Mutations in an antibody Fv directed at a biotin carboxylase N-terminal domain

The Fv covered a surface of exposed strands, adjoining loops and a lysine-rich helix on its target, a biotin carboxylase N-terminal domain-containing protein from Enterobacteriaceae. All structures and changes in binding were computational predictions, and none was checked by experiment.

Target sequence: MKFSKILVANRGEIAVRVMQTAKAMGYQTVAVYSDADRNARHVQEADEAVYIGASKVSESYLSIAKIIEACKKTGADAVHPGYGFLSENTVFAQACIANQITFI

Starting Fv: VH: EVQLVESGGGLVKPGGSLRLSCAASGFTFSKHKMSWVRQTPEKRLEWVATIFDVGGRAYFPDSVQGRFTISRDNAKNSLYLQMNSLRAEDTAVYYCARNWTKIADLAFDSWGQGTTVTVSS VL: DIVMTQTPLSLSVTPGQPASISCKSSQSVLFLGSYDDLNWYLQKPGQSPQLLIYLASKRASGVPDRFSGSGSGTDFTLKISRVEAEDVGVYYCLQTRSLRLTFGGGTKVEIK

Residues were numbered sequentially along each chain, not by an antibody scheme. Initially, heavy-chain Lys33 and Asp53 formed salt bridges with target Glu48 and Lys5, respectively, while both chains surrounded target Lys73. Each mutant was made from and compared with the baseline, the best design up to that point.

1. Light-chain Tyr35Glu/Arg97Lys had higher predicted affinity and became the baseline. In CDR-L1, Tyr35 had only grazed target Tyr33 and Arg38, whereas Glu35 packed against target Tyr51. In CDR-L3, position 97 exchanged a salt bridge with target Glu69 for a backbone hydrogen bond to target Lys73. Heavy-chain Lys102 and Ala104 also gained contacts, suggesting that CDR-H3 sat more closely. This mutant did not separate the two mutations' contributions.

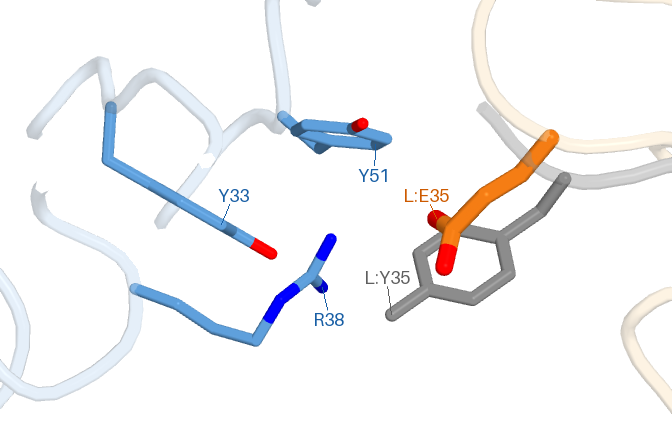
Light-chain Tyr35Glu is shown with target Tyr33, Arg38 and Tyr51, with the old side chain in gray, the new one in orange and target residues in blue. Here and below, any dashes link polar atoms that lie close in one sampled model; only those that persist from model to model count as bonds in the text.

2. Heavy-chain Lys102Arg left predicted affinity essentially unchanged and was not retained. This CDR-H3 lysine had hydrogen-bonded to the backbone of target Val43, Gln44 and Ala46. Arginine lost the Gln44 bond but kept the others, along with the main-chain pairing to target Ala49. Either long cation apparently suited these backbone carbonyls.

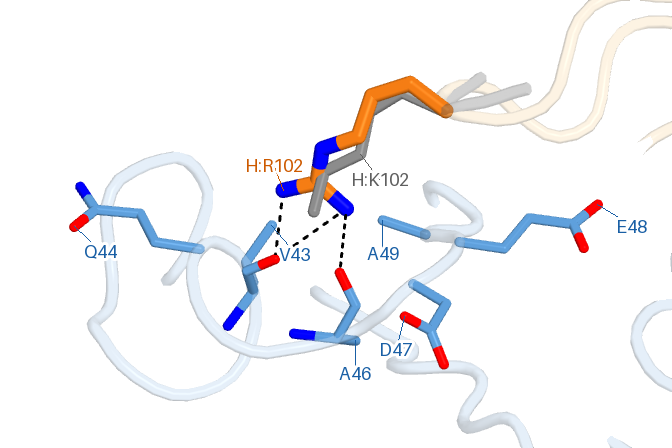
Heavy-chain Lys102Arg is shown with target Val43, Gln44, Ala46 and Ala49.

3. The calculation disfavored heavy-chain Lys33Arg, which was discarded. Both residues at this CDR-H1 position formed a salt bridge with target Glu48 while lying near the like charge of target Lys5. Arginine replaced packing on target Thr74 with a hydrogen bond to its backbone, and light-chain Glu35 lost its packing on target Tyr51. The larger guanidinium group may have fitted less well.

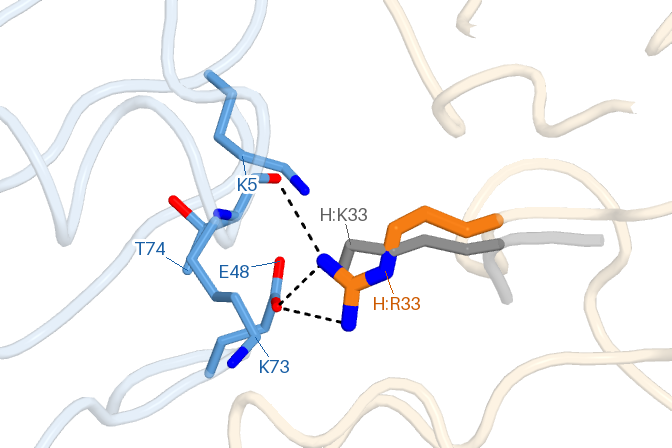
Heavy-chain Lys33Arg is shown with target Lys5, Glu48 and Thr74.

4. Heavy-chain Ala104Ser was neutral in the calculation, so the baseline stood. Alanine in CDR-H3 had packed on target Val50 and paired main chain to main chain with target Ala49. Serine only brushed these residues and target Lys73, suggesting that neither alanine contact was essential.

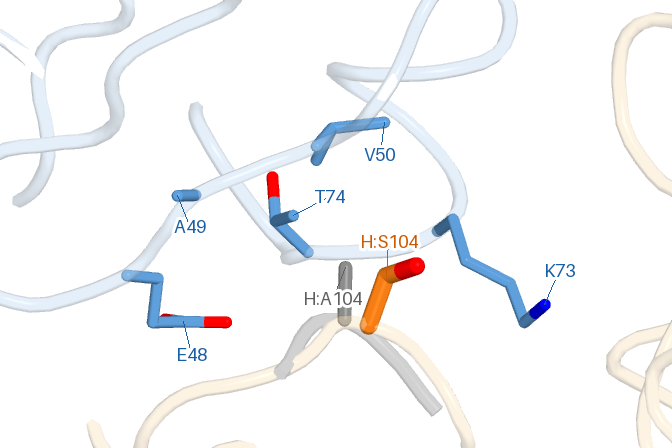
Heavy-chain Ala104Ser is shown with target Ala49, Val50 and Lys73.

5. Predicted affinity was higher for light-chain Ser34Ala, which was carried forward. This CDR-L1 residue kept its packing on target Tyr51 but gave up a hydrogen bond to the backbone of target Gly53. A methyl group may have suited the aromatic neighbor better than a hydroxyl, which is costly to strip of water.

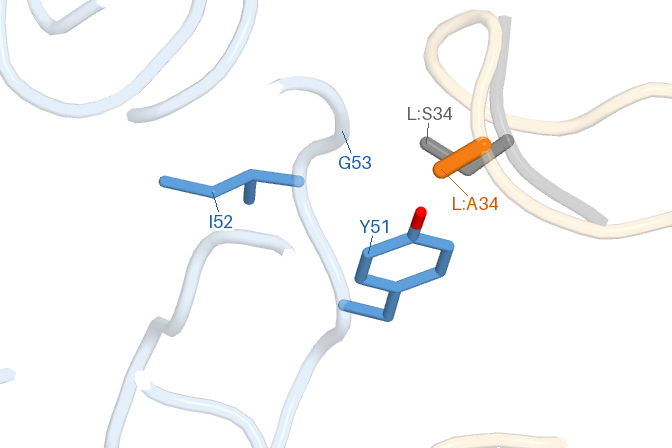
Light-chain Ser34Ala is shown with target Tyr51, Ile52 and Gly53.

6. The reversion light-chain Glu35Tyr gave much lower predicted affinity, and glutamate was kept. Tyrosine still packed on target Tyr51 and even hydrogen-bonded to target Arg38. However, heavy-chain Ala104 no longer packed on target Val50, and light-chain Leu32 lost its backbone hydrogen bond to target Lys66. The bulky ring may have displaced both loops. The result supported a role for Glu35 in mutant 1.

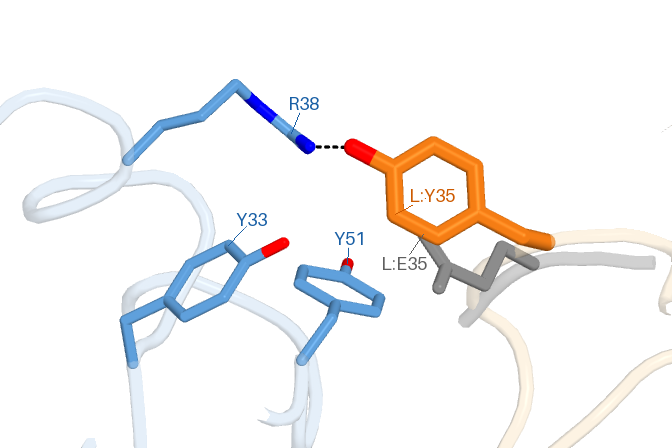
Light-chain Glu35Tyr is shown with target Tyr33, Arg38 and Tyr51.

7. Heavy-chain Lys33Gln/Lys102Arg/Leu106Ser with light-chain Leu32Ser was strongly disfavored by the calculation and was dropped. Heavy-chain Gln33 hydrogen-bonded to the backbone of target Lys73 but could not replace the salt bridge to target Glu48. Heavy-chain Ser106 lost leucine's packing on target Lys73, and light-chain Lys97 lost its bond there. Light-chain Ser32 traded packing on target Glu69 for a hydrogen bond to the target Tyr51 backbone. Additional contacts, including one from heavy-chain Arg102 to target Val43, apparently did not compensate. No single mutation could be blamed.

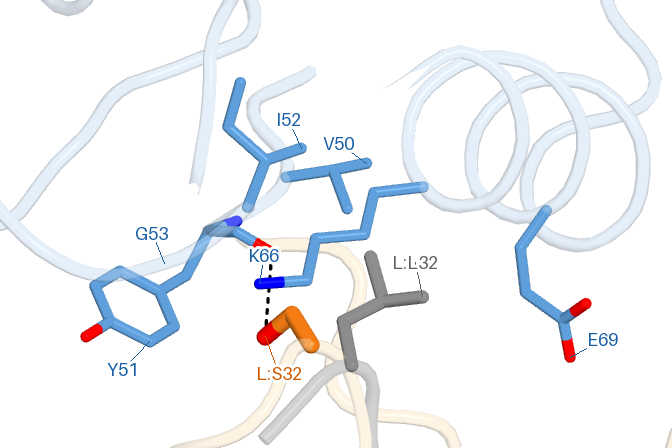
Light-chain Leu32Ser is shown with target Tyr51, Ile52, Lys66 and Glu69.

8. Heavy-chain Ser30Thr/Lys102Arg made no appreciable difference to predicted affinity and was set aside. In CDR-H1, Thr30 skimmed target Gln28 as serine had. Lys102 in this baseline had only its main-chain bond to target Ala49. Arg102 added bonds to the backbone of target Val43 and Ala46, without evident benefit.

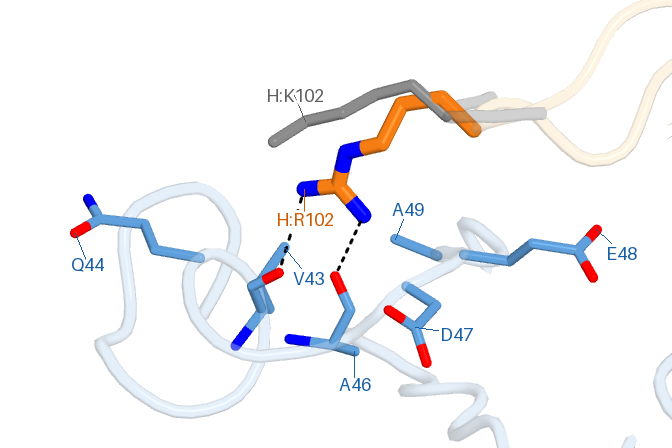
Heavy-chain Lys102Arg is shown with target Val43, Ala46 and Ala49.

9. Predicted affinity was far lower with heavy-chain Val54Tyr/Ala104Val, which was not adopted. In CDR-H2, Tyr54 extended valine's packing on target Ser4 and Lys5 to Phe3 and Gln28, and hydrogen-bonded to the Lys5 backbone. Val104 spread from target Val50 to Lys73 and Thr74 but lost the bond to Ala49. Since Ser104 had tolerated that loss, crowding by one or both larger side chains was a likelier explanation.

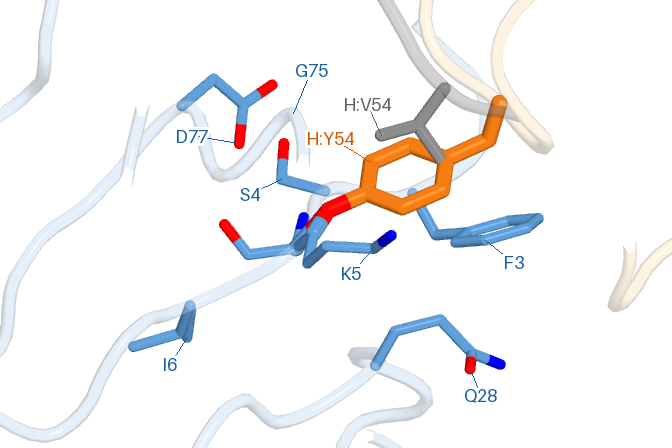
Heavy-chain Val54Tyr is shown with target Phe3, Ser4, Lys5 and Gln28.

10. Heavy-chain Lys102Arg, tested alone on the updated baseline, was again neutral in the calculation and was not kept. Arginine preserved the pairing with target Ala49 and added a hydrogen bond to the target Val43 backbone. This exposed bond may have done little more than replace one to water.

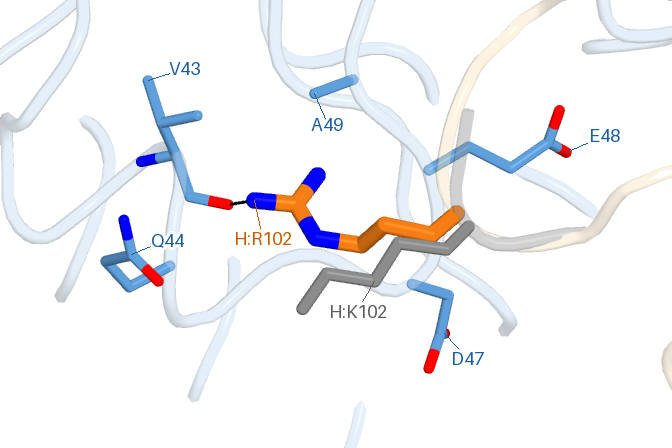
Heavy-chain Lys102Arg is shown with target Val43, Gln44 and Ala49.

11. With heavy-chain Ser30Thr alone, predicted affinity stayed about the same, and the baseline was unchanged. Both residues made only marginal contact with target Gln28, so the added methyl group probably had nothing to pack against.

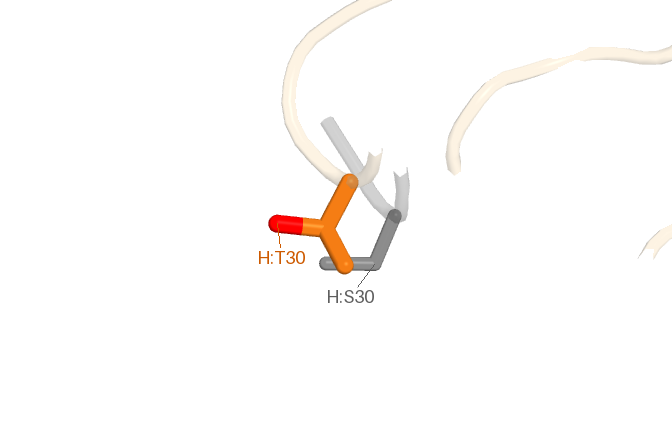
Heavy-chain Ser30Thr is shown, with no target residue near enough to be drawn.

12. The calculation strongly disfavored heavy-chain Ile103Leu/Ala104Arg, and it was discarded. Leu103 lost isoleucine's faint contact with target Ala49. Arg104 still packed on target Val50, but lost the main-chain bond to Ala49 and brought a positive charge close to target Lys73. Repulsion and bulk were plausible causes, although the mutations were not tested separately.

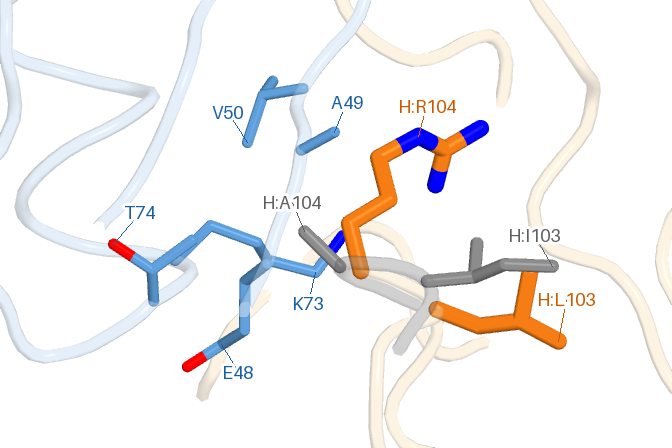
Heavy-chain Ile103Leu/Ala104Arg is shown with target Ala49, Val50 and Lys73.

13. Light-chain Phe31Val had markedly lower predicted affinity and was dropped. The CDR-L1 phenylalanine had packed against target Lys73, which valine scarcely reached. Heavy-chain Leu106 also lost its packing on that lysine, and light-chain Leu32 and Lys97 lost their backbone bonds to target Lys66 and Lys73, respectively. The ring thus appeared to organize the surrounding interface.

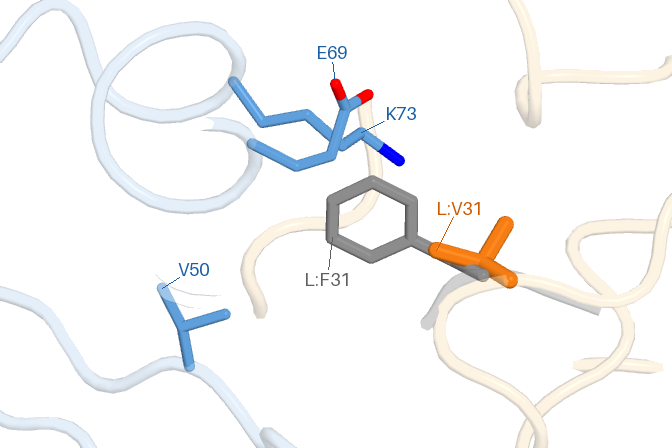
Light-chain Phe31Val is shown with target Val50, Glu69 and Lys73.

14. Heavy-chain Ser30Thr/Asp53Asn/Trp100Met/Lys102Arg was favored by the calculation and became the baseline. Asp53 in CDR-H2 had formed a salt bridge with target Lys5 but lay near the like charge of target Glu48. Neutral Asn53 removed that conflict and hydrogen-bonded to target Lys5 and Gln28. Thr30 gained a backbone bond to Gln28, and Arg102 reached the backbone of target Val43, Ala46 and Asp47, while heavy-chain Ala104 lost its bond to target Ala49. Neither residue at position 100 made steady target contact. Because Ser30Thr/Lys102Arg had been neutral, the gain probably required Asp53Asn, Trp100Met or both.

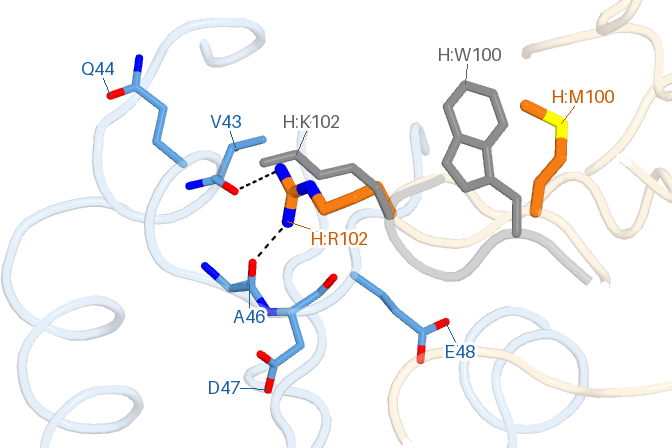
Heavy-chain Trp100Met/Lys102Arg is shown with target Val43, Ala46 and Asp47.

15. Predicted affinity was lower for heavy-chain Thr101Gly/Leu106Met, so the baseline was retained. Position 101 remained at the fringe of target Glu48, and Met106 packed on target Lys73 as leucine had. Heavy-chain Arg57 gained bonds to the backbone of target Gly75 and Ala76, and heavy-chain Lys33 no longer lay near target Lys5. These contacts did not explain the decline, though both mutations may have made CDR-H3 more flexible.

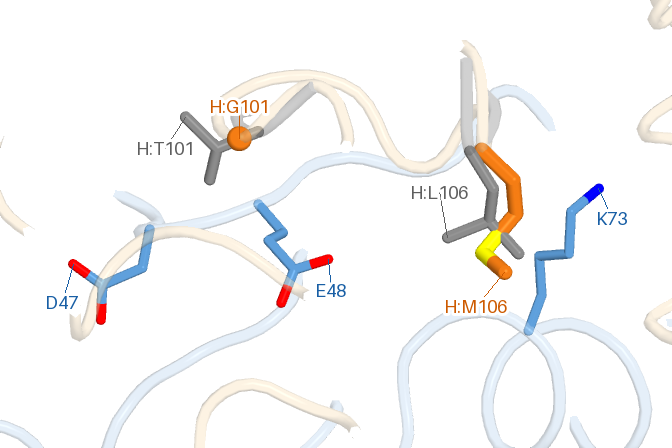
Heavy-chain Thr101Gly/Leu106Met is shown with target Asp47, Glu48 and Lys73.

The best design overall was mutant 14, which carried heavy-chain Ser30Thr/Asp53Asn/Trp100Met/Lys102Arg and light-chain Ser34Ala/Tyr35Glu/Arg97Lys. Its interface was modelled with confidence, and its predicted affinity was far higher than that of the starting Fv.

Final Fv: VH: EVQLVESGGGLVKPGGSLRLSCAASGFTFTKHKMSWVRQTPEKRLEWVATIFNVGGRAYFPDSVQGRFTISRDNAKNSLYLQMNSLRAEDTAVYYCARNMTRIADLAFDSWGQGTTVTVSS VL: DIVMTQTPLSLSVTPGQPASISCKSSQSVLFLGAEDDLNWYLQKPGQSPQLLIYLASKRASGVPDRFSGSGSGTDFTLKISRVEAEDVGVYYCLQTKSLRLTFGGGTKVEIK

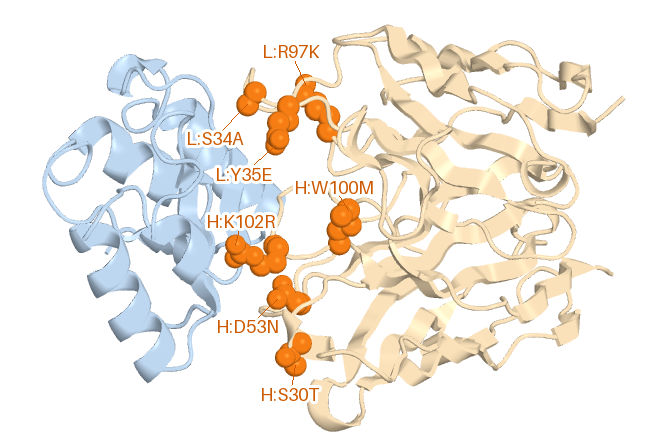
The whole final complex is shown with the target in pale blue, the Fv in pale orange and side chains that differ from the start as orange spheres.

The predictions favored a binder that enclosed target Lys73 with nonpolar side chains and an acidic partner. Light-chain Phe31 had the clearest support, and was joined by heavy-chain Phe52 and Leu106, light-chain Leu99 and the salt bridge from light-chain Asp37. Beside target Tyr51, the calculation preferred alanine at light-chain 34 and glutamate at 35. Opposite target Glu48, it preferred lysine at heavy-chain 33. The best design also placed a neutral amide at heavy-chain 53, between target Lys5 and Glu48, although that mutation was never isolated. Lysine and arginine served about equally as single choices at heavy-chain 102, and heavy-chain 104 tolerated alanine or serine against target Val50.

The predictions argued against shrinking light-chain Phe31, restoring tyrosine at light-chain 35 or substituting arginine at heavy-chain 33. Less certainly, because the evidence came from combined mutations, they disfavored added bulk at heavy-chain 54 and 104, a cation at heavy-chain 104, and replacing light-chain Leu32 or heavy-chain Leu106. Extra hydrogen bonds alone were a poor guide to higher predicted affinity.